# A minibinder for a cyanobacterial glutathione S-transferase family protein

A tyrosine stands out on a helix near the target's C-terminus, among arginines, a tryptophan and a methionine. The target is a glutathione S-transferase family protein from Cyanophyceae, and the binder is a helical protein of 90 residues. All structures and binding outcomes here are computed, and none is measured in an assay.

Target sequence: MLKFYYHPLSPLSRRVWLTLLEKQIPFETQEINLMGEQFQPEFLALNPFHHVPVIEDGDVRLIESFAIMDYLDAAYPAVKMTPSRPVALGQMRTIQMIVANELVPTIVAAVRAEGDFTQANARFDQMRIALKFLGEQLADRPFMTGETFTLADIVAGAAVPLFQRLGVALGEYGSLEAWQQRLSDRPTWQATHPQDADFERWQRYVKTMVKRQLKN

Starting binder: SDFDEREDKLFERFLDLMDKAVNKYVKKLSKDGDLSDDEIREKAMRLFYSNDGEDIFDAVVAGVDDPELIKNFKKLMSFLYLFFFFFFFN

Predicted starting complex, target first:
């Protein structure tokens, strides 16, 4: 049975978690206590970079959420999530990389904004450009690369709701809000959704940690 | 709420103890002139979580008689590490 090493509040774990659920792959879970377990010899043997997610599938051991998602789509082809047309494949990979490299890195600045994104801030500009790009790629289509649900929808759909919860108005970015709502209605998004109370506590404590570091 | 206030007190105590432990690592690492201030802080935080994090968590929640408060606080501490270290070091 496939073993999935994760943390339930990790957005990168959520990418793999959603892929497993959407593909209906049977799996067992191992929650990693990210207060130090990730640095112990047992976990470092699985991933020397001390991050979740990690999978073991028989003799196959993989790290890195995108690599894991590609493996799962190839090894379990009953529910395909990677388009075969070269343009759509390129668009899928582009969207994944824009989310990872341009959107997600703005999350701490978005927490510090406390719902007010009107200040001049290069990270807010980066966030807006990334969200505008996603809205333009989506256009009026049901999914990011067209008519079919792909890995791009998983990667973007795991990240975009975090920004909405931080006060970003998705209505400014074309049909992105409607698309996010459609994903949120899927049983898989519901099963992996972080509880509102956990997210609100996380926001409160991230602000406190950032404030303490700025004092030093 | 009373629950939130109790969580905040636990978190502030955890941060006080964390700052003490991390500062000890910062002093040791600062003897290596090849590391930037950001690199020193990153390594000190990793050493804290590797060596002291669970013990300090246990000390903070010692005597707390509310299992739900402990459970939520534990989940939250893991989540803060993930966001703080994962995105900070990327």

Each candidate mutates the baseline, meaning the best binder so far, and is compared with it.

## F11→L + R46→E

Q: If F11→L + R46→E were the only difference from the baseline, would predicted binding remain the same?

A: Yes, roughly. On binder helix 1, F11 lies against target Y205, T208 and M209, while the smaller leucine reaches only Y205. On helix 2, E46 gains contact with target F39 and a hydrogen bond to target H50. Loss and gain may cancel.

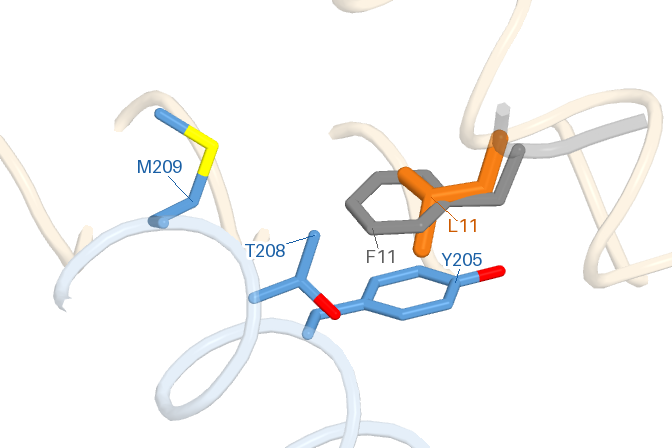
F11→L beside target Y205, T208 and M209, with the old side chain gray, the new one orange and target residues blue. The close-ups each come from a single predicted structure, whose polar contacts are dashed; only those that persist from model to model count as bonds in the text.

## Y49→L + S50→H + L76→Q

Q: Is the Y49→L + S50→H + L76→Q candidate expected to bind worse?

A: No, about equally. Both new helix 2 residues touch target F39. On helix 3, Q76 keeps leucine's contacts with target R201 and Y205, and its amide hydrogen-bonds to the backbone of D198 and W202, with no net benefit.

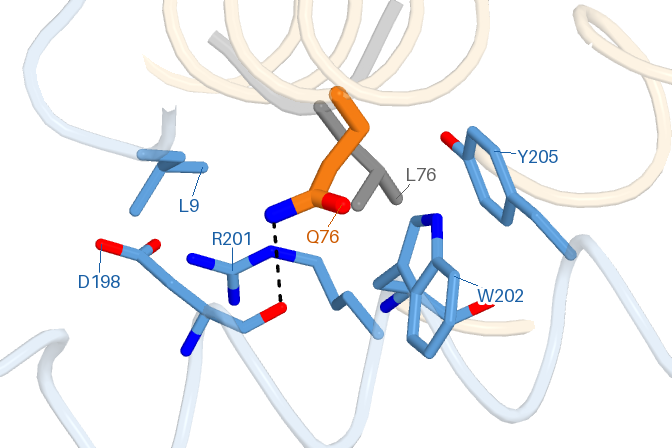
L76→Q near target D198, R201, W202 and Y205.

## E7→Y + L76→P

Q: Does E7→Y + L76→P weaken or strengthen the modelled grip?

A: Neither, it is essentially unchanged. Uncharged Y7 rests on target R201 but gives up glutamate's salt bridges to R201 and R204. P76 touches target R201, W202 and Y205. Proline usually strains a helix, and the contacts do not explain this tolerance.

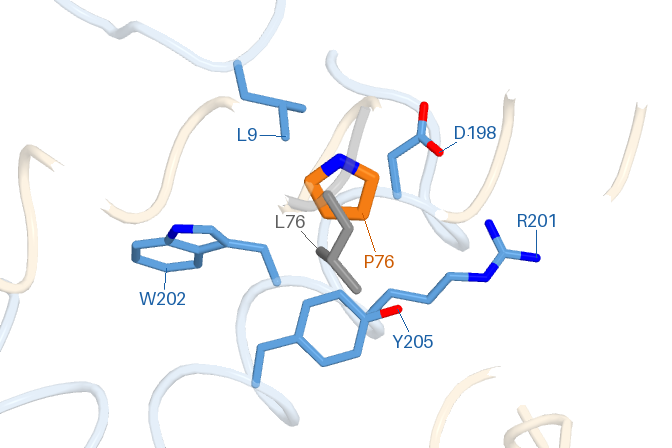
L76→P near target R201, W202 and Y205.

## L80→I + Y81→E

Q: With L80→I + Y81→E, would predicted binding stay the same?

A: Yes, about the same. On helix 3, L80 nestles among target W202, Y205, V206 and M209, whereas isoleucine only grazes Y205 and M209. E81 loses tyrosine's contact with target F39, keeps L34 and hydrogen-bonds to Q38, which may compensate.

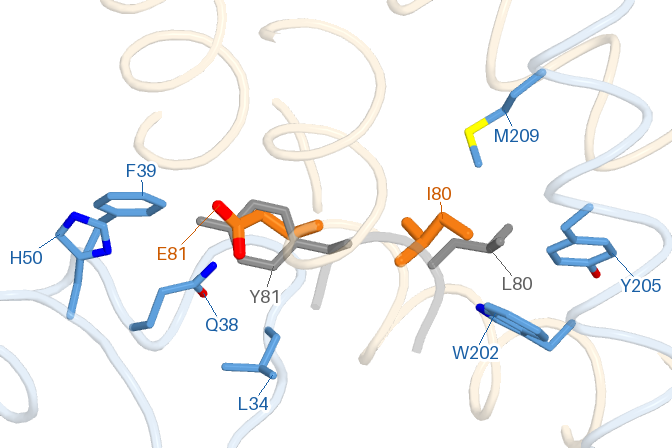
L80→I + Y81→E with target L34, Q38, F39, W202, Y205 and M209.

## F73→L + S78→Q

Q: Is F73→L + S78→Q predicted to bind worse?

A: No, better, and it becomes the baseline. On helix 3, the longer Q78 trades serine's hydrogen bond to target N33 for one to H7, keeps the bond to the L34 backbone and reaches M35. Neither residue at binder position 73 steadily touches the target. Glutamine's reach is thus a plausible cause, though it is not tested alone.

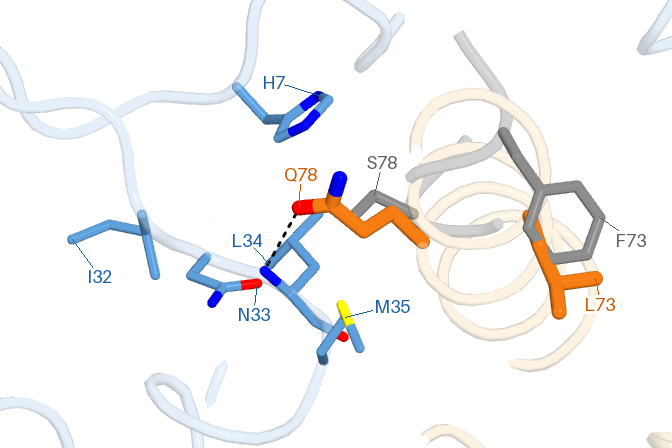
F73→L + S78→Q with target H7, N33, L34 and M35.

## R41→H + L80→K

Q: Does R41→H + L80→K loosen or tighten the predicted hold?

A: Neither, although the binder shifts its pose. Position 41 on helix 2 goes from brushing target Q213 to no steady contact. K80 exchanges leucine's contact with target M209 for a hydrogen bond to Y205 involving backbone. The shift may help accommodate a charge on this greasy surface.

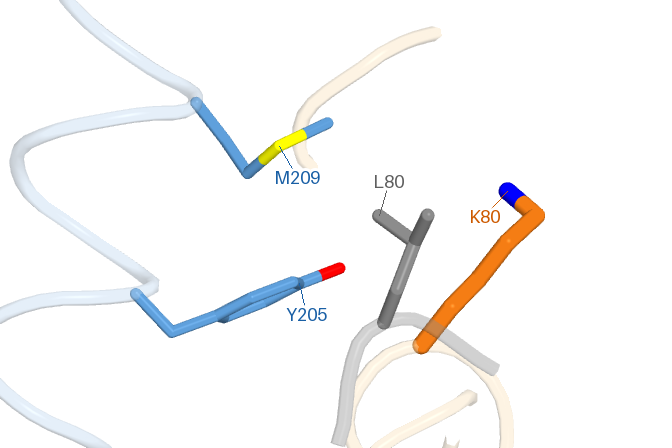
L80→K beside target Y205 and M209.

## R46→E + S50→A

Q: If only R46→E + S50→A were changed, would computed binding remain the same?

A: No, it would increase, and both mutations are kept. Binder E46 retains arginine's contact with target F39 and adds a hydrogen bond to target H50. Binder A50 settles against F39, which serine hardly reaches. A methyl group suits an aromatic face and alanine favors helices, but the credit cannot be divided, and R46→E brought no net gain alongside F11→L.

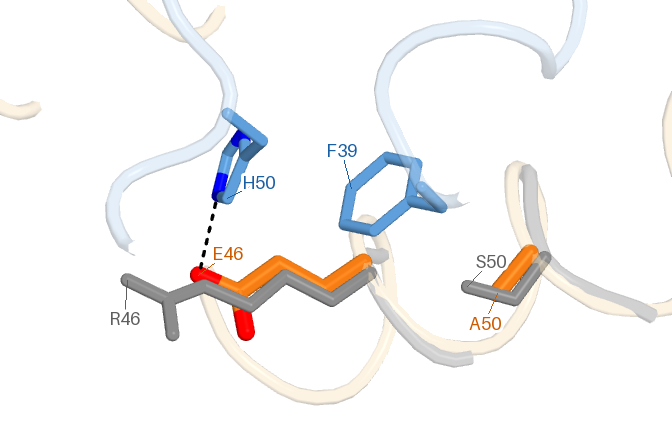
R46→E + S50→A against target F39 and H50.

## D4→I + L76→G + M77→L

Q: Is D4→I + L76→G + M77→L expected to bind worse?

A: No, better, so all three enter the baseline. On helix 1, I4 leans on target R204, where aspartate has no steady contact in the preceding baseline. L77 takes over methionine's contact with target M35. G76 loses most of leucine's contact with target Y205, while binder L73 now meets that ring and F79 reaches target F199. Removing bulk may let these neighbors settle closer.

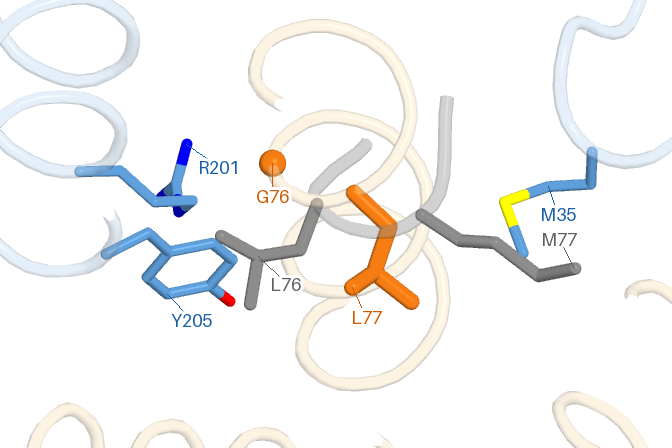
L76→G + M77→L near target M35, R201 and Y205.

## N72→D + F79→M

Q: Does N72→D + F79→M weaken or strengthen the modelled grip?

A: Neither, to any real degree. On helix 3, D72 turns asparagine's contact with target R201 into a salt bridge, but binder K75 also ends up near that like-charged arginine. M79 keeps phenylalanine's contacts with target L9 and W202 and loses D198 and F199.

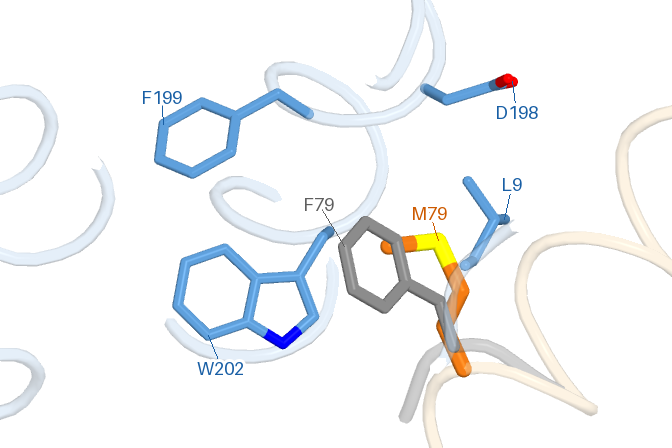
F79→M among target L9, D198, F199 and W202.

## E7→L + F11→W

Q: With E7→L + F11→W, would predicted binding hold steady?

A: No, it would fall sharply. L7 still touches target R201 but cannot make glutamate's salt bridges to R201 and R204 or its hydrogen bond to Y205. W11 keeps target Y205 and loses T208 and M209. Similar losses were tolerated separately on the starting binder, so their combination, tryptophan's bulk or the altered baseline may be responsible.

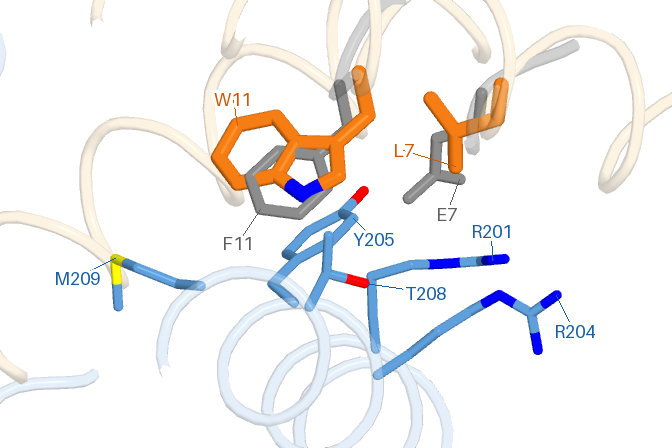
E7→L + F11→W beside target R201, R204, Y205, T208 and M209.

## E46→I + F79→M

Q: Is E46→I + F79→M predicted to bind worse?

A: No, about equally. I46 stays on target F39 but loses target H50, suggesting that glutamate's hydrogen bond is dispensable. M79 again holds target L9 and W202 while releasing D198 and F199, so a flexible hydrophobic side chain seems adequate here.

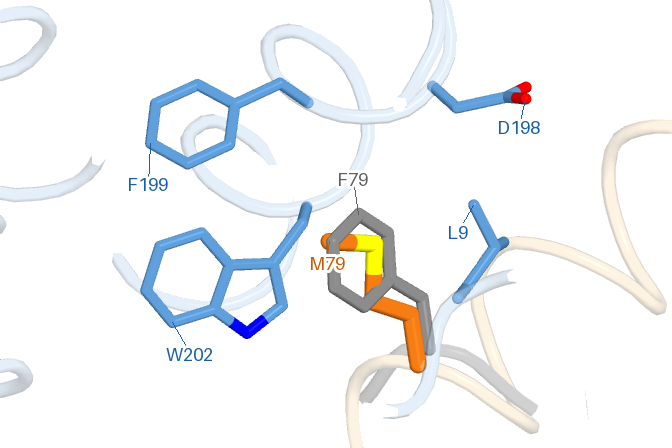
F79→M with target L9, D198, F199 and W202.

## D8→Y + L82→N

Q: Does D8→Y + L82→N weaken or strengthen the computed grip?

A: It weakens it greatly. Y8 touches target T208 but forfeits aspartate's salt bridge to R204, and binder E7 loses its bridge to that arginine too. On helix 3, N82 hydrogen-bonds to target S10 but abandons leucine's contacts with L9 and L34. Lost charge pairing and a polar amide in a hydrophobic spot could each be costly.

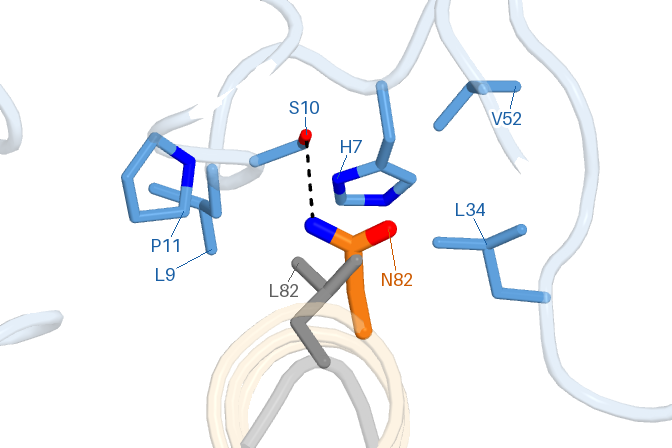
L82→N among target L9, S10 and L34.

## L77→V + F85→L

Q: If L77→V + F85→L were the only change, would predicted binding remain the same?

A: No, it would decrease. V77 still touches target M35, and L85 meets target H51 in place of phenylalanine's partner, H50. Binder F14, F79 and L80 lose contact with target M35, F199 and V206, respectively. The smaller side chains may loosen the fit of helix 3, though neither is isolated.

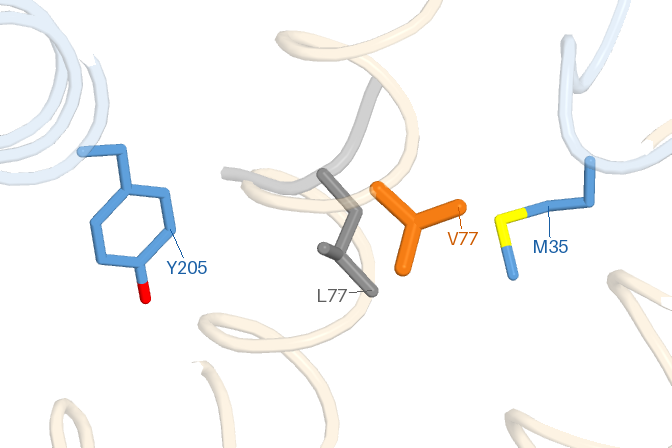
L77→V near target M35 and Y205.

## D19→F + G76→Y

Q: Is D19→F + G76→Y expected to bind worse?

A: Yes, far worse, and the complex is too uncertain for new contacts to be read. In the baseline, D19 on helix 1 forms a salt bridge with target R212, and G76 lies close to target R201 and Y205. Phenylalanine removes the charge, and tyrosine may crowd a space that has accepted leucine, glutamine and proline. Either explanation is tentative.

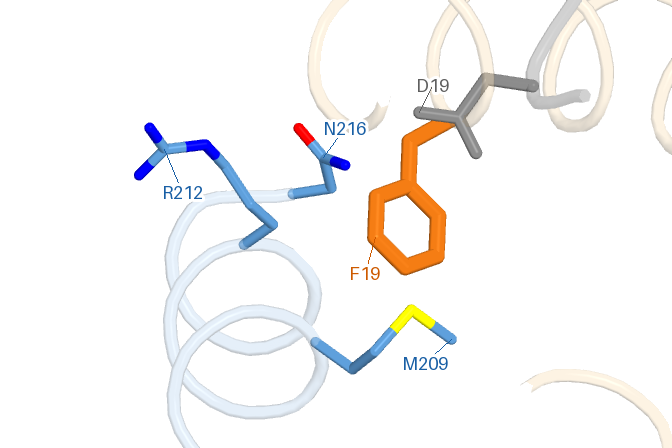
D19→F near target M209, R212 and N216.

## F86→N + F87→V + F88→V

Q: Does F86→N + F87→V + F88→V weaken or strengthen the predicted grip?

A: Neither, it barely changes. At the end of helix 3, position 86 goes from grazing target V104 to grazing H51, and V87 loses phenylalanine's contact with target V108. Position 88 has no steady partner before or after. These rings appear to contribute little.

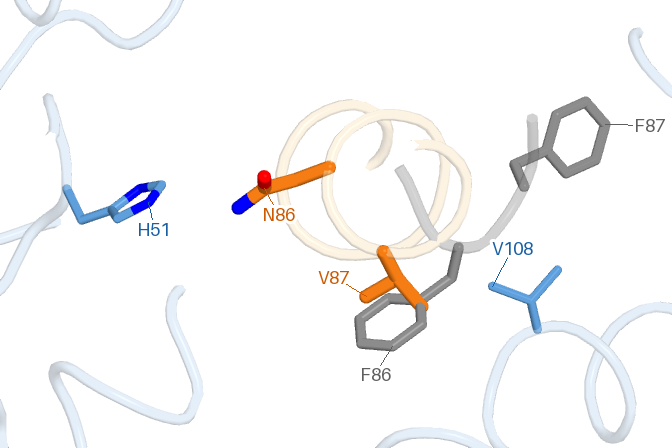
F86→N + F87→V near target H51 and V108, with the old binder laid onto the new pose.

## The resulting binder

The best design carries D4→I + R46→E + S50→A + F73→L + L76→G + M77→L + S78→Q. It is predicted to bind far better than the starting binder, with a confidently modelled interface.

Final sequence: SDFIEREDKLFERFLDLMDKAVNKYVKKLSKDGDLSDDEIREKAMELFYANDGEDIFDAVVAGVDDPELIKNLKKGLQFLYLFFFFFFFN

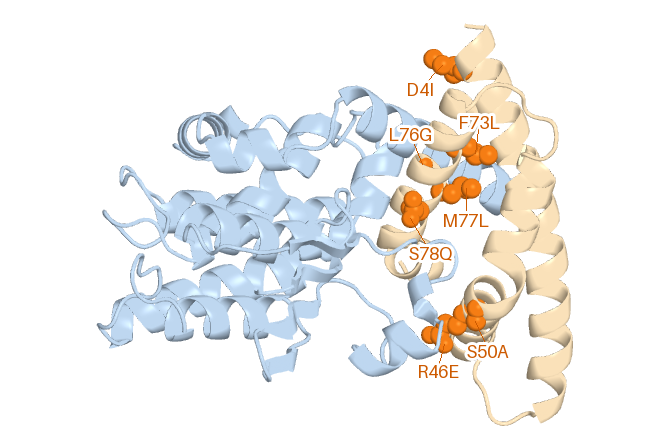
The final complex, with the target pale blue, the binder pale orange and side chains that differ from the start as orange spheres.

## What this target wants

The predictions favor acidic residues facing the target's arginines: binder E7 and D8 at R201 and R204, and E12, D16 and D19 at R212. Binder F11 and L15 cover the nonpolar stretch around target M209.

On helix 3, they favor hydrophobic side chains: binder F79 and F83 against target W202, L82 between target L9 and L34, and L77 on target M35. Binder Q78 supplies a long polar side chain that bonds to target H7 and the L34 backbone. On helix 2, A50 and E46 sit well against target F39. Binder positions 46, 79, 80 and 86 to 88 appear forgiving.

The predictions disfavor trading helix 1 acids for hydrophobic residues while also placing tryptophan at binder position 11, asparagine at 82 or tyrosine at 76. They also disfavor shrinking 77 and 85 together. Since every candidate combines mutations, these preferences are firmer for the combinations than for any single residue.